Side-chain swaps in a minibinder against a PEP-CTERM sorting domain-containing protein

The binder covered a surface of strands and loops on a PEP-CTERM sorting domain-containing protein from Gammaproteobacteria. This surface included a strand bearing an arginine next to acidic residues, a patch formed by a phenylalanine and an isoleucine, and a nonpolar loop preceded by a lysine. All structures and binding effects described here were predicted by computation, and none was measured.

Target sequence: MPPALPRRYAYLALLLSSLQPATAMLLYDNGPESAAGGIRLDETVVAQDFRLAAAALIDTVTFAGTERFVPSDFAWRIYADNSSKPGALLLEGSGTAVRTFLGTTATTTRYRYTLDIGALMLAAGDYWLGLSGSIGTTWSGTPDNGSSQTLLLDDDPFTDPFVGWKPALLVHPEQSFQILGTLQIDTPPTAALLGSAALALAAARRRTARRS

Starting binder sequence: MSPRELLEKGTMEIIKVLGEELGIELTEKEIKMMKEFVKVQGFNPIEDVDIEEAKEKYKEFKKKYEALQ

Here is the predicted structure of the unmutated complex.
Amino acid sequence: MPPALPRRYAYLALLLSSLQPATAMLLYDNGPESAAGGIRLDETVVAQDFRLAAAALIDTVTFAGTERFVPSDFAWRIYADNSSKPGALLLEGSGTAVRTFLGTTATTTRYRYTLDIGALMLAAGDYWLGLSGSIGTTWSGTPDNGSSQTLLLDDDPFTDPFVGWKPALLVHPEQSFQILGTLQIDTPPTAALLGSAALALAAARRRTARRS
Amino acid sequence: MSPRELLEKGTMEIIKVLGEELGIELTEKEIKMMKEFVKVQGFNPIEDVDIEEAKEKYKEFKKKYEALQ
């Protein structure tokens, strides 16, 4: 009769269970949706700065926005900071978002959008989120929090021939978004992992010693 | 009418109303500035626009725009 799963495999399974994937958490919050509208995503890339207080693996962006025509897709970018403007491109992607209904206007639907951006390990520091979207989409504003700024990539044929990042000239609001992911700090999960491994090894040795 | 044409029409309707409400001549320079304002405010269509709020916001926008020139 074959034995049940050996106890050391049970302890290994317990150890692996204690390595639970860290739950995604809020790493940066630029603020909630404002009723004051938003900036169009369908003509240029719109960029907003954010700051990470600690090293993190970012994997999710949420933002408030609107869509007028369907289907709606978005493109996202994460930039390193370069003198208070988007610098080196660190990540880009595109696709549909998970949508959480917020309400309607006469011709638009307001959503909170959730973007799975993959995974990007970042040190603590300053970065930029760039968004663009399909025709008729907007990135909703948030009340001014005093620390963020919105830039546009100037490639609109109705502007000067200059190409580069320019201020969006918003009167009040910044853009509503959140960065989510997992902190990569020296913390109790590392200590718990080492402690669990030590406990599993000690239990395995006791099992062997108790066999007679 | 295509989604692009609808947005362009709506933008020009908002610009026309703003010009009338503010008493401003719609030169090519003014229209260019108002188009950027409509974009950053996300106004479209005019039925969703609070015109009195838009007038005050445009005055502030224009001041900032001209200061950058």

The binder had 69 residues and three helices. Helix 1 lay against target Phe69 and Ile135, helix 2 and the following loop made backbone hydrogen bonds with target Arg40 and Gly38, and helix 3 covered target Leu169 to Val171. Each trial applied swaps to the running best binder, initially the starting design, and was compared with it.

Trial 1 combined Asn44→Leu in the loop with Phe61→Glu in helix 3. Asn44 had hydrogen-bonded to target Arg68, and Phe61 had rested on target Leu169. Computed binding went down sharply, and the variant could not be placed reliably on the target. Losing a hydrogen bond and setting a charge against a leucine were both plausible causes.

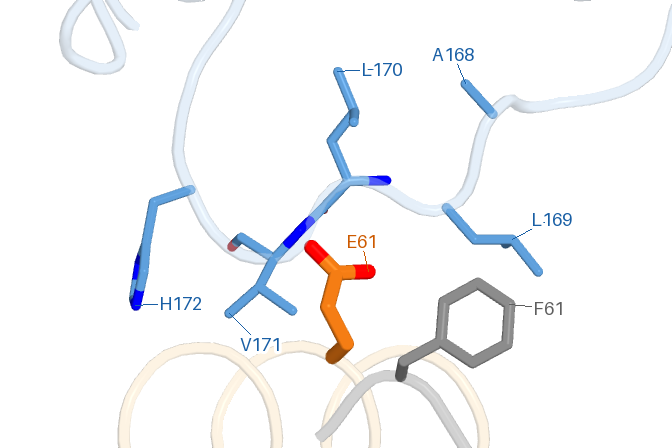
Phe61→Glu laid onto the earlier pose, with the old side chain gray, the new one orange and target residues Ala168 to His172 blue. Only one of the repeated predictions is pictured each time, with dashes for its possible hydrogen bonds; some don't hold up in repeat predictions, and the text doesn't count them.

Trial 2 made Glu36→Pro and Lys39→Glu in helix 2. Glu36 had formed a salt bridge with target Lys166, while Lys39 had shared a backbone hydrogen bond with target Arg40 and touched target Glu43. Computed binding fell steeply, leaving no dependable bound structure. Proline may have disturbed the helix while removing the salt bridge, and the new glutamate may have repelled target Glu43.

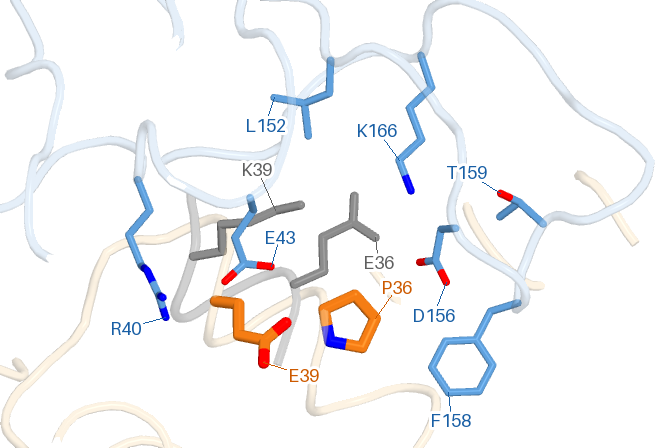
Lys39→Glu and Glu36→Pro, with target Arg40, Glu43, Leu152 and Lys166.

Trial 3 paired Lys35→Asp in helix 2 with Lys57→Pro in helix 3. Lys35 had no persistent target contact, and Lys57 had leaned on target Val171. Computed binding went far down, and the binder's position became uncertain. Proline lacks the backbone hydrogen that helical bonding needs, making it the likelier cause, although the swaps were not separated.

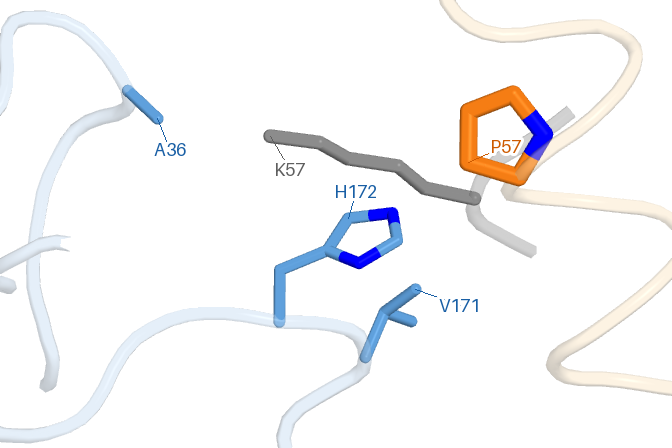
Lys57→Pro laid onto the earlier pose, with target Ala36, Val171 and His172.

Trial 4 made the single swap Pro45→Val in the loop, where proline had touched target Thr107. Computed binding went up, and the variant became the running best. Val45 lay against target Arg68 instead. Binder Leu7 gained contact with target Arg40 and binder Glu36 with target Leu152, while binder Asn44 lost its hydrogen bond to target Arg68. Removing the rigid proline ring may have let the binder settle more favorably.

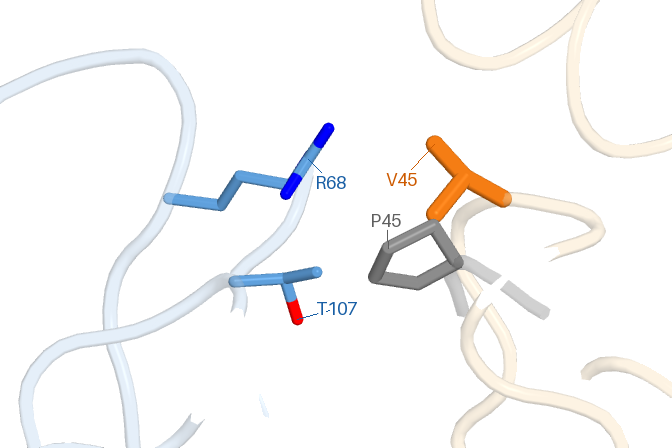
Pro45→Val, with target Arg68 and Thr107.

Trial 5 introduced Thr11→Asn in helix 1 and Lys29→Glu in helix 2. Thr11 had hydrogen-bonded to target Arg40, whereas Lys29 had no regular partner on the target. Computed binding rose, and both swaps were carried forward. Asn11 kept the hydrogen bond and Glu29 made no lasting contact, so the contacts did not explain the gain.

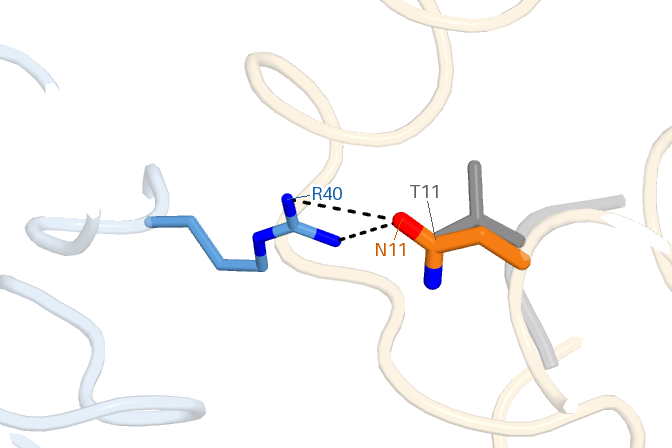
Thr11→Asn, with target Arg40.

Trial 6 tested Glu47→Gln at a loop position that had only grazed target Thr107. The result was a large drop in computed binding, with no reliable placement of the binder. Glutamine is about the size of glutamate, which suggested that the negative charge mattered, but so faint a contact did not show why.

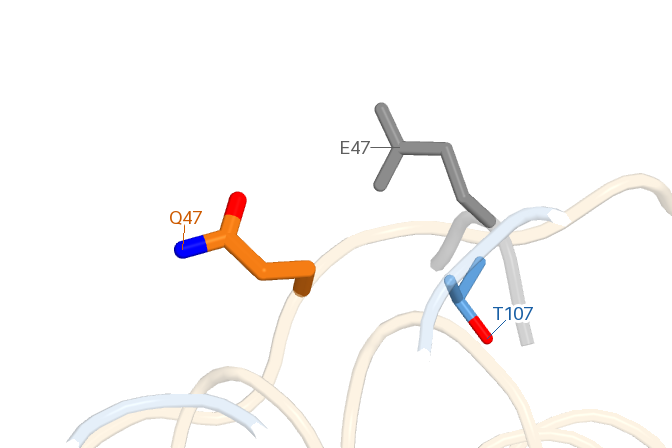
Glu47→Gln laid onto the earlier pose, with target Thr107.

Trial 7 made Phe61→Thr alone, replacing the helix 3 ring that had covered target Leu169. Computed binding went down heavily, and no clear bound arrangement emerged. A small polar side chain probably could not supply the ring's nonpolar surface, a reading that also fitted the glutamate in trial 1.

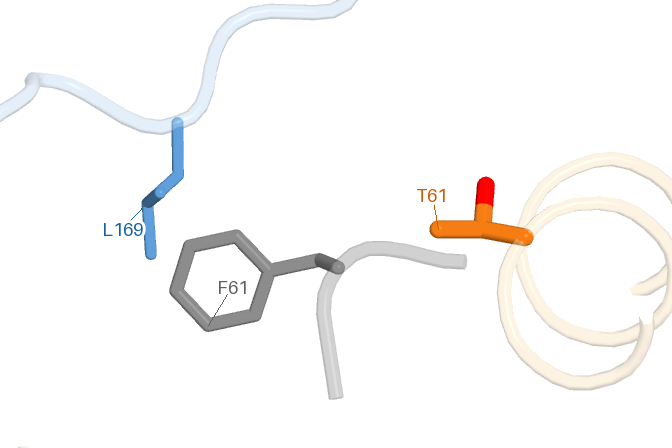
Phe61→Thr laid onto the earlier pose, with target Leu169.

Trial 8 combined Leu7→Phe in helix 1 with Val38→Ser in helix 2. Leu7 had contacted target Arg40, Phe69 and Ile135, and Val38 had brushed target Arg40. Computed binding went down. Phe7 retained only target Ile135, while Ser38 gained a hydrogen bond to target Arg40. The ring may have fitted poorly, or serine may have weakened helix 2 by more than its new bond repaid.

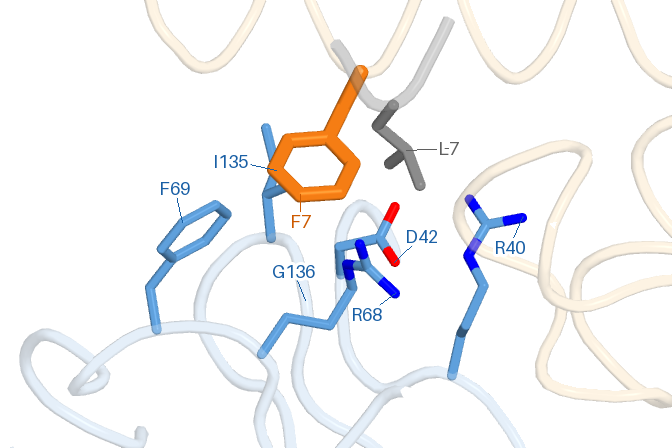
Leu7→Phe, with target Arg40, Phe69 and Ile135.

In trial 9, Lys64→His replaced a helix 3 residue that had lain along target Leu169. Computed binding declined. His64 scarcely reached that leucine, and binder Leu7 and Asn44 lost contact with target Phe69. The long, flexible carbon chain of lysine probably covered the nonpolar loop better than the shorter histidine.

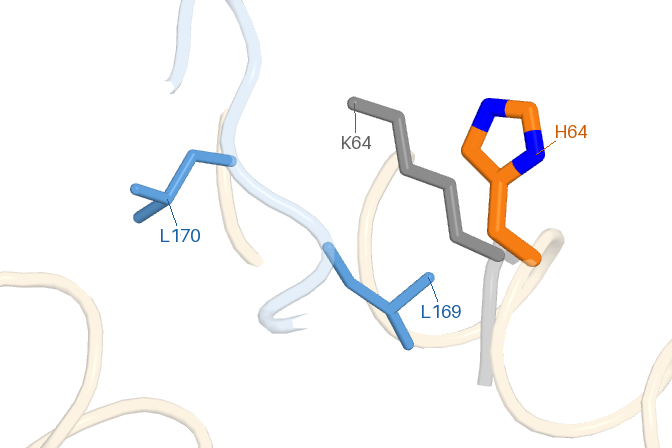
Lys64→His, with target Leu169 and Leu170.

Trial 10 joined Val38→Leu in helix 2 to Tyr65→Phe in helix 3. Val38 had made marginal contact with target Arg40, and Tyr65 had rested on target Leu169. Computed binding dropped steeply, and the modelled complex was too uncertain to interpret. The earlier contacts did not explain so large an effect from conservative swaps, though the added bulk or the missing hydroxyl may have altered the binder's own packing.

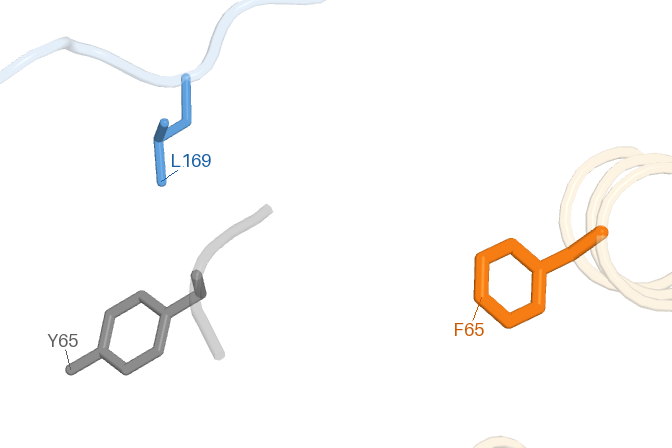
Tyr65→Phe laid onto the earlier pose, with target Leu169.

Trial 11 made Leu7→Ala in helix 1 and Val40→Lys in helix 2. Leu7 had touched target Arg40, Phe69 and Ile135, and binder Val40 had sat among target Ile39, Ala168 and Leu170. Computed binding went down by a wide margin, with no trustworthy pose. A charge forced into that nonpolar pocket was the likely cause, although the smaller alanine could have contributed.

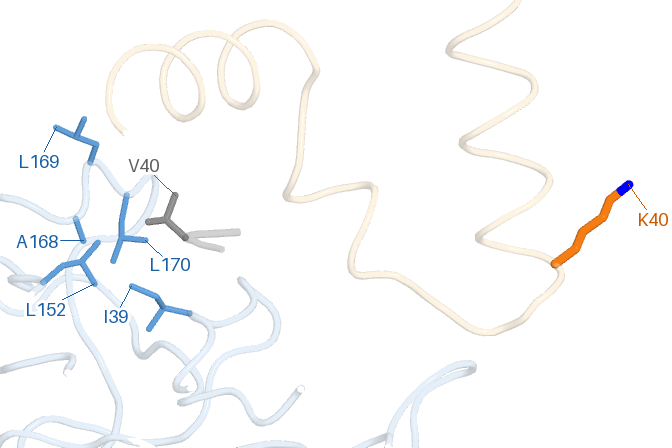
Val40→Lys laid onto the earlier pose, with target Ile39, Ala168 and Leu170.

Trial 12 paired Glu36→Leu in helix 2 with Leu68→Lys in helix 3. Glu36 had held the salt bridge to target Lys166, and Leu68 had contacted target Leu169. A large fall in computed binding followed. Leu36 only skimmed target Leu152, while Lys68 still lay against target Leu169. The lost salt bridge offered the simplest explanation, but a charge beside the nonpolar loop may also have been costly.

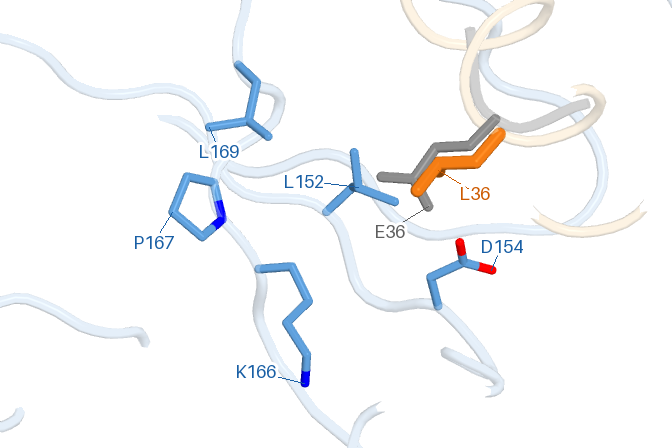
Glu36→Leu, with target Leu152 and Lys166.

Trial 13 introduced Leu7→Thr in helix 1 and Lys39→Leu in helix 2. Leu7 had contacted target Arg40, Phe69 and Ile135. Lys39 had hydrogen-bonded to the backbones of target Arg40 and Asp42, with its positive charge close to that of the arginine. Computed binding went up, and both swaps entered the running best. Leu39 kept the backbone bond to target Arg40 and nestled against that residue and target Glu43 and Leu152. Thr7 retained target Ile135, which binder Arg4 now also touched. Relief of charge repulsion and broader packing at position 39 were plausible reasons, though neither swap was tested alone.

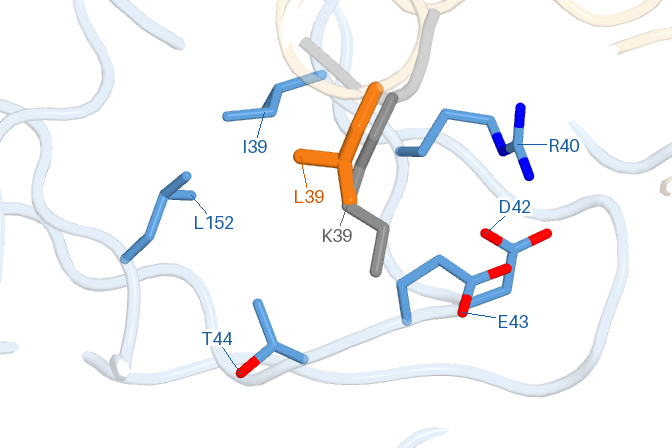
Lys39→Leu, with target Arg40, Asp42, Glu43 and Leu152.

Trial 14 combined Thr7→Asn in helix 1 with Lys32→Asn in helix 2. Thr7 had rested on target Ile135, and Lys32 had just reached target Asp156. Computed binding stayed about level, and the swaps were not kept. Asn7 still touched target Ile135 and hydrogen-bonded to target Arg40, Asp42 and Glu43, while Asn32 made no stable contact. Binder Arg4 lost a salt bridge with target Glu43, which, along with the cost of stripping water from polar groups, may have offset the new bonds.

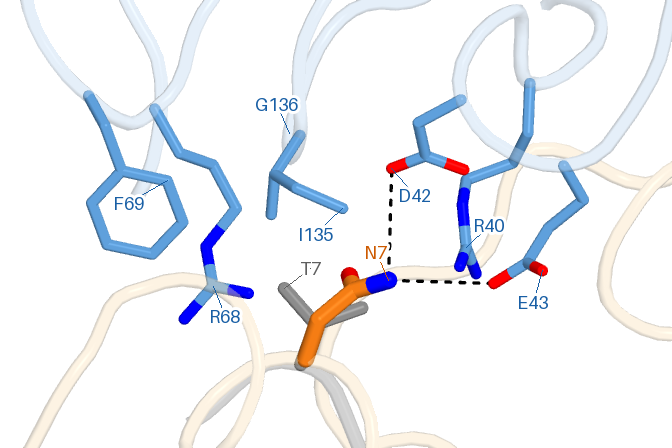
Thr7→Asn, with target Arg40, Asp42, Glu43 and Ile135.

Trial 15 made Val40→Tyr in helix 2 and Tyr65→Trp in helix 3. Val40 had occupied the pocket of target Ile39, Ala168 and Leu170, and Tyr65 had touched target Leu169. Computed binding went down sharply. Tyr40 lay against target Leu152, Ala168 and Leu169 instead, and Trp65 had no lasting contact. Either side chain may have been too large for its site.

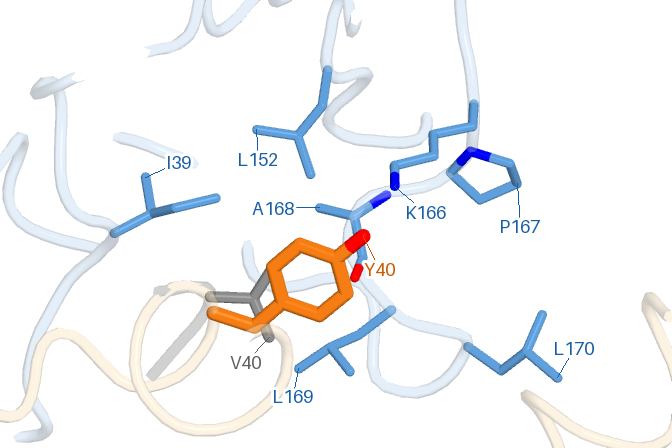
Val40→Tyr, with target Ile39, Leu152 and Ala168 to Leu170.

Trial 16 paired Leu6→Glu in helix 1 with Glu60→Trp in helix 3. Leu6 had leaned on target Phe69, while Glu60 had no steady target partner in the running best. Computed binding went up, and both swaps were retained. Glu6 still touched target Phe69, and Trp60 spread across target Leu169, Leu170 and Val171. Binder Arg4 also gained a hydrogen bond to the backbone of target Asp42. Burial of the nonpolar loop under the broad ring was a likely reason, but its share could not be separated from that of Glu6.

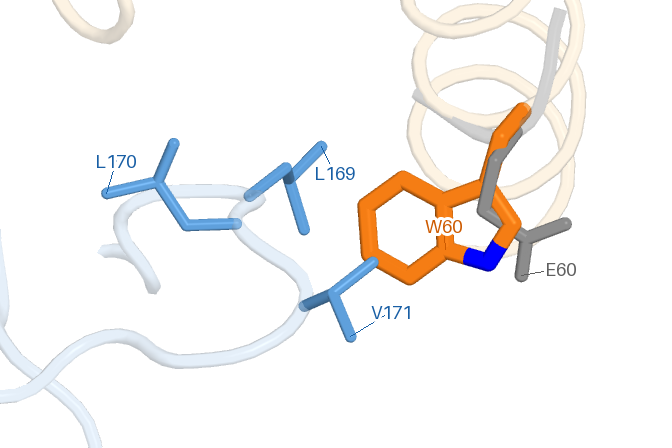
Glu60→Trp, with target Leu169, Leu170 and Val171.

Trial 17 tested Leu18→Ile in helix 1 with Gln41→Arg in helix 2. Leu18 had no consistent target contact, and Gln41 had lightly touched target Gly38 and Leu170. Computed binding was essentially unchanged, so the running best stood. Ile18 remained without a partner and Arg41 only grazed target Gly38, suggesting that both positions were peripheral to the interface.

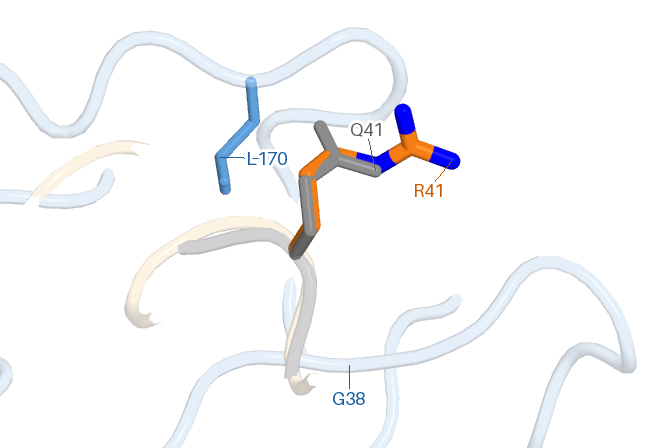
Gln41→Arg, with target Gly38 and Leu170.

The overall best design came from trial 16, with a confidently predicted interface and computed binding far above that of the start. It carried Leu6→Glu, Leu7→Thr, Thr11→Asn, Lys29→Glu, Lys39→Leu, Pro45→Val and Glu60→Trp.

Final binder sequence: MSPREETEKGNMEIIKVLGEELGIELTEEEIKMMKEFVLVQGFNVIEDVDIEEAKEKYKWFKKKYEALQ

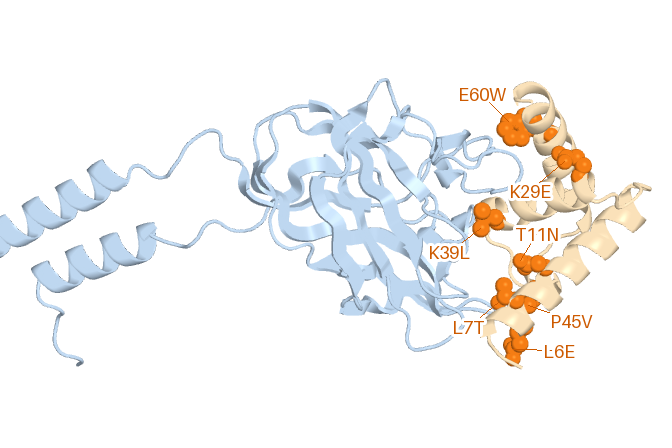
The whole final complex, with the target pale blue, the binder pale orange and side chains that differ from the start as orange spheres.

The predictions favored a binder that covered target Leu169 to Val171 with aromatic rings and long carbon chains, here Trp60, Phe61, Lys64, Tyr65 and Leu68 of helix 3. Single swaps supported Phe61 and Lys64 directly. In helix 2, where the evidence came from paired swaps, they favored a compact nonpolar Val40 against target Ala168 and Leu170, an acidic Glu36 facing target Lys166, and an uncharged Leu39 beside target Arg40. Backbone hydrogen bonds from binder Leu39 and Gly42 held the target strand. In the binder's loop, valine was preferred to proline at position 45, and glutamate to glutamine at 47. Helix 1 accepted polar residues, with Glu6 on target Phe69, Thr7 on target Ile135, Asn11 bonded to target Arg40 and Arg4 paired with target Glu43.

The predictions disfavored variants with proline inside helix 2 or 3, a charged or bulky residue at binder position 40, a small polar or charged residue at 61, a replacement for Tyr65, or no salt bridge to target Lys166. Added hydrogen bonds did not reliably raise computed binding.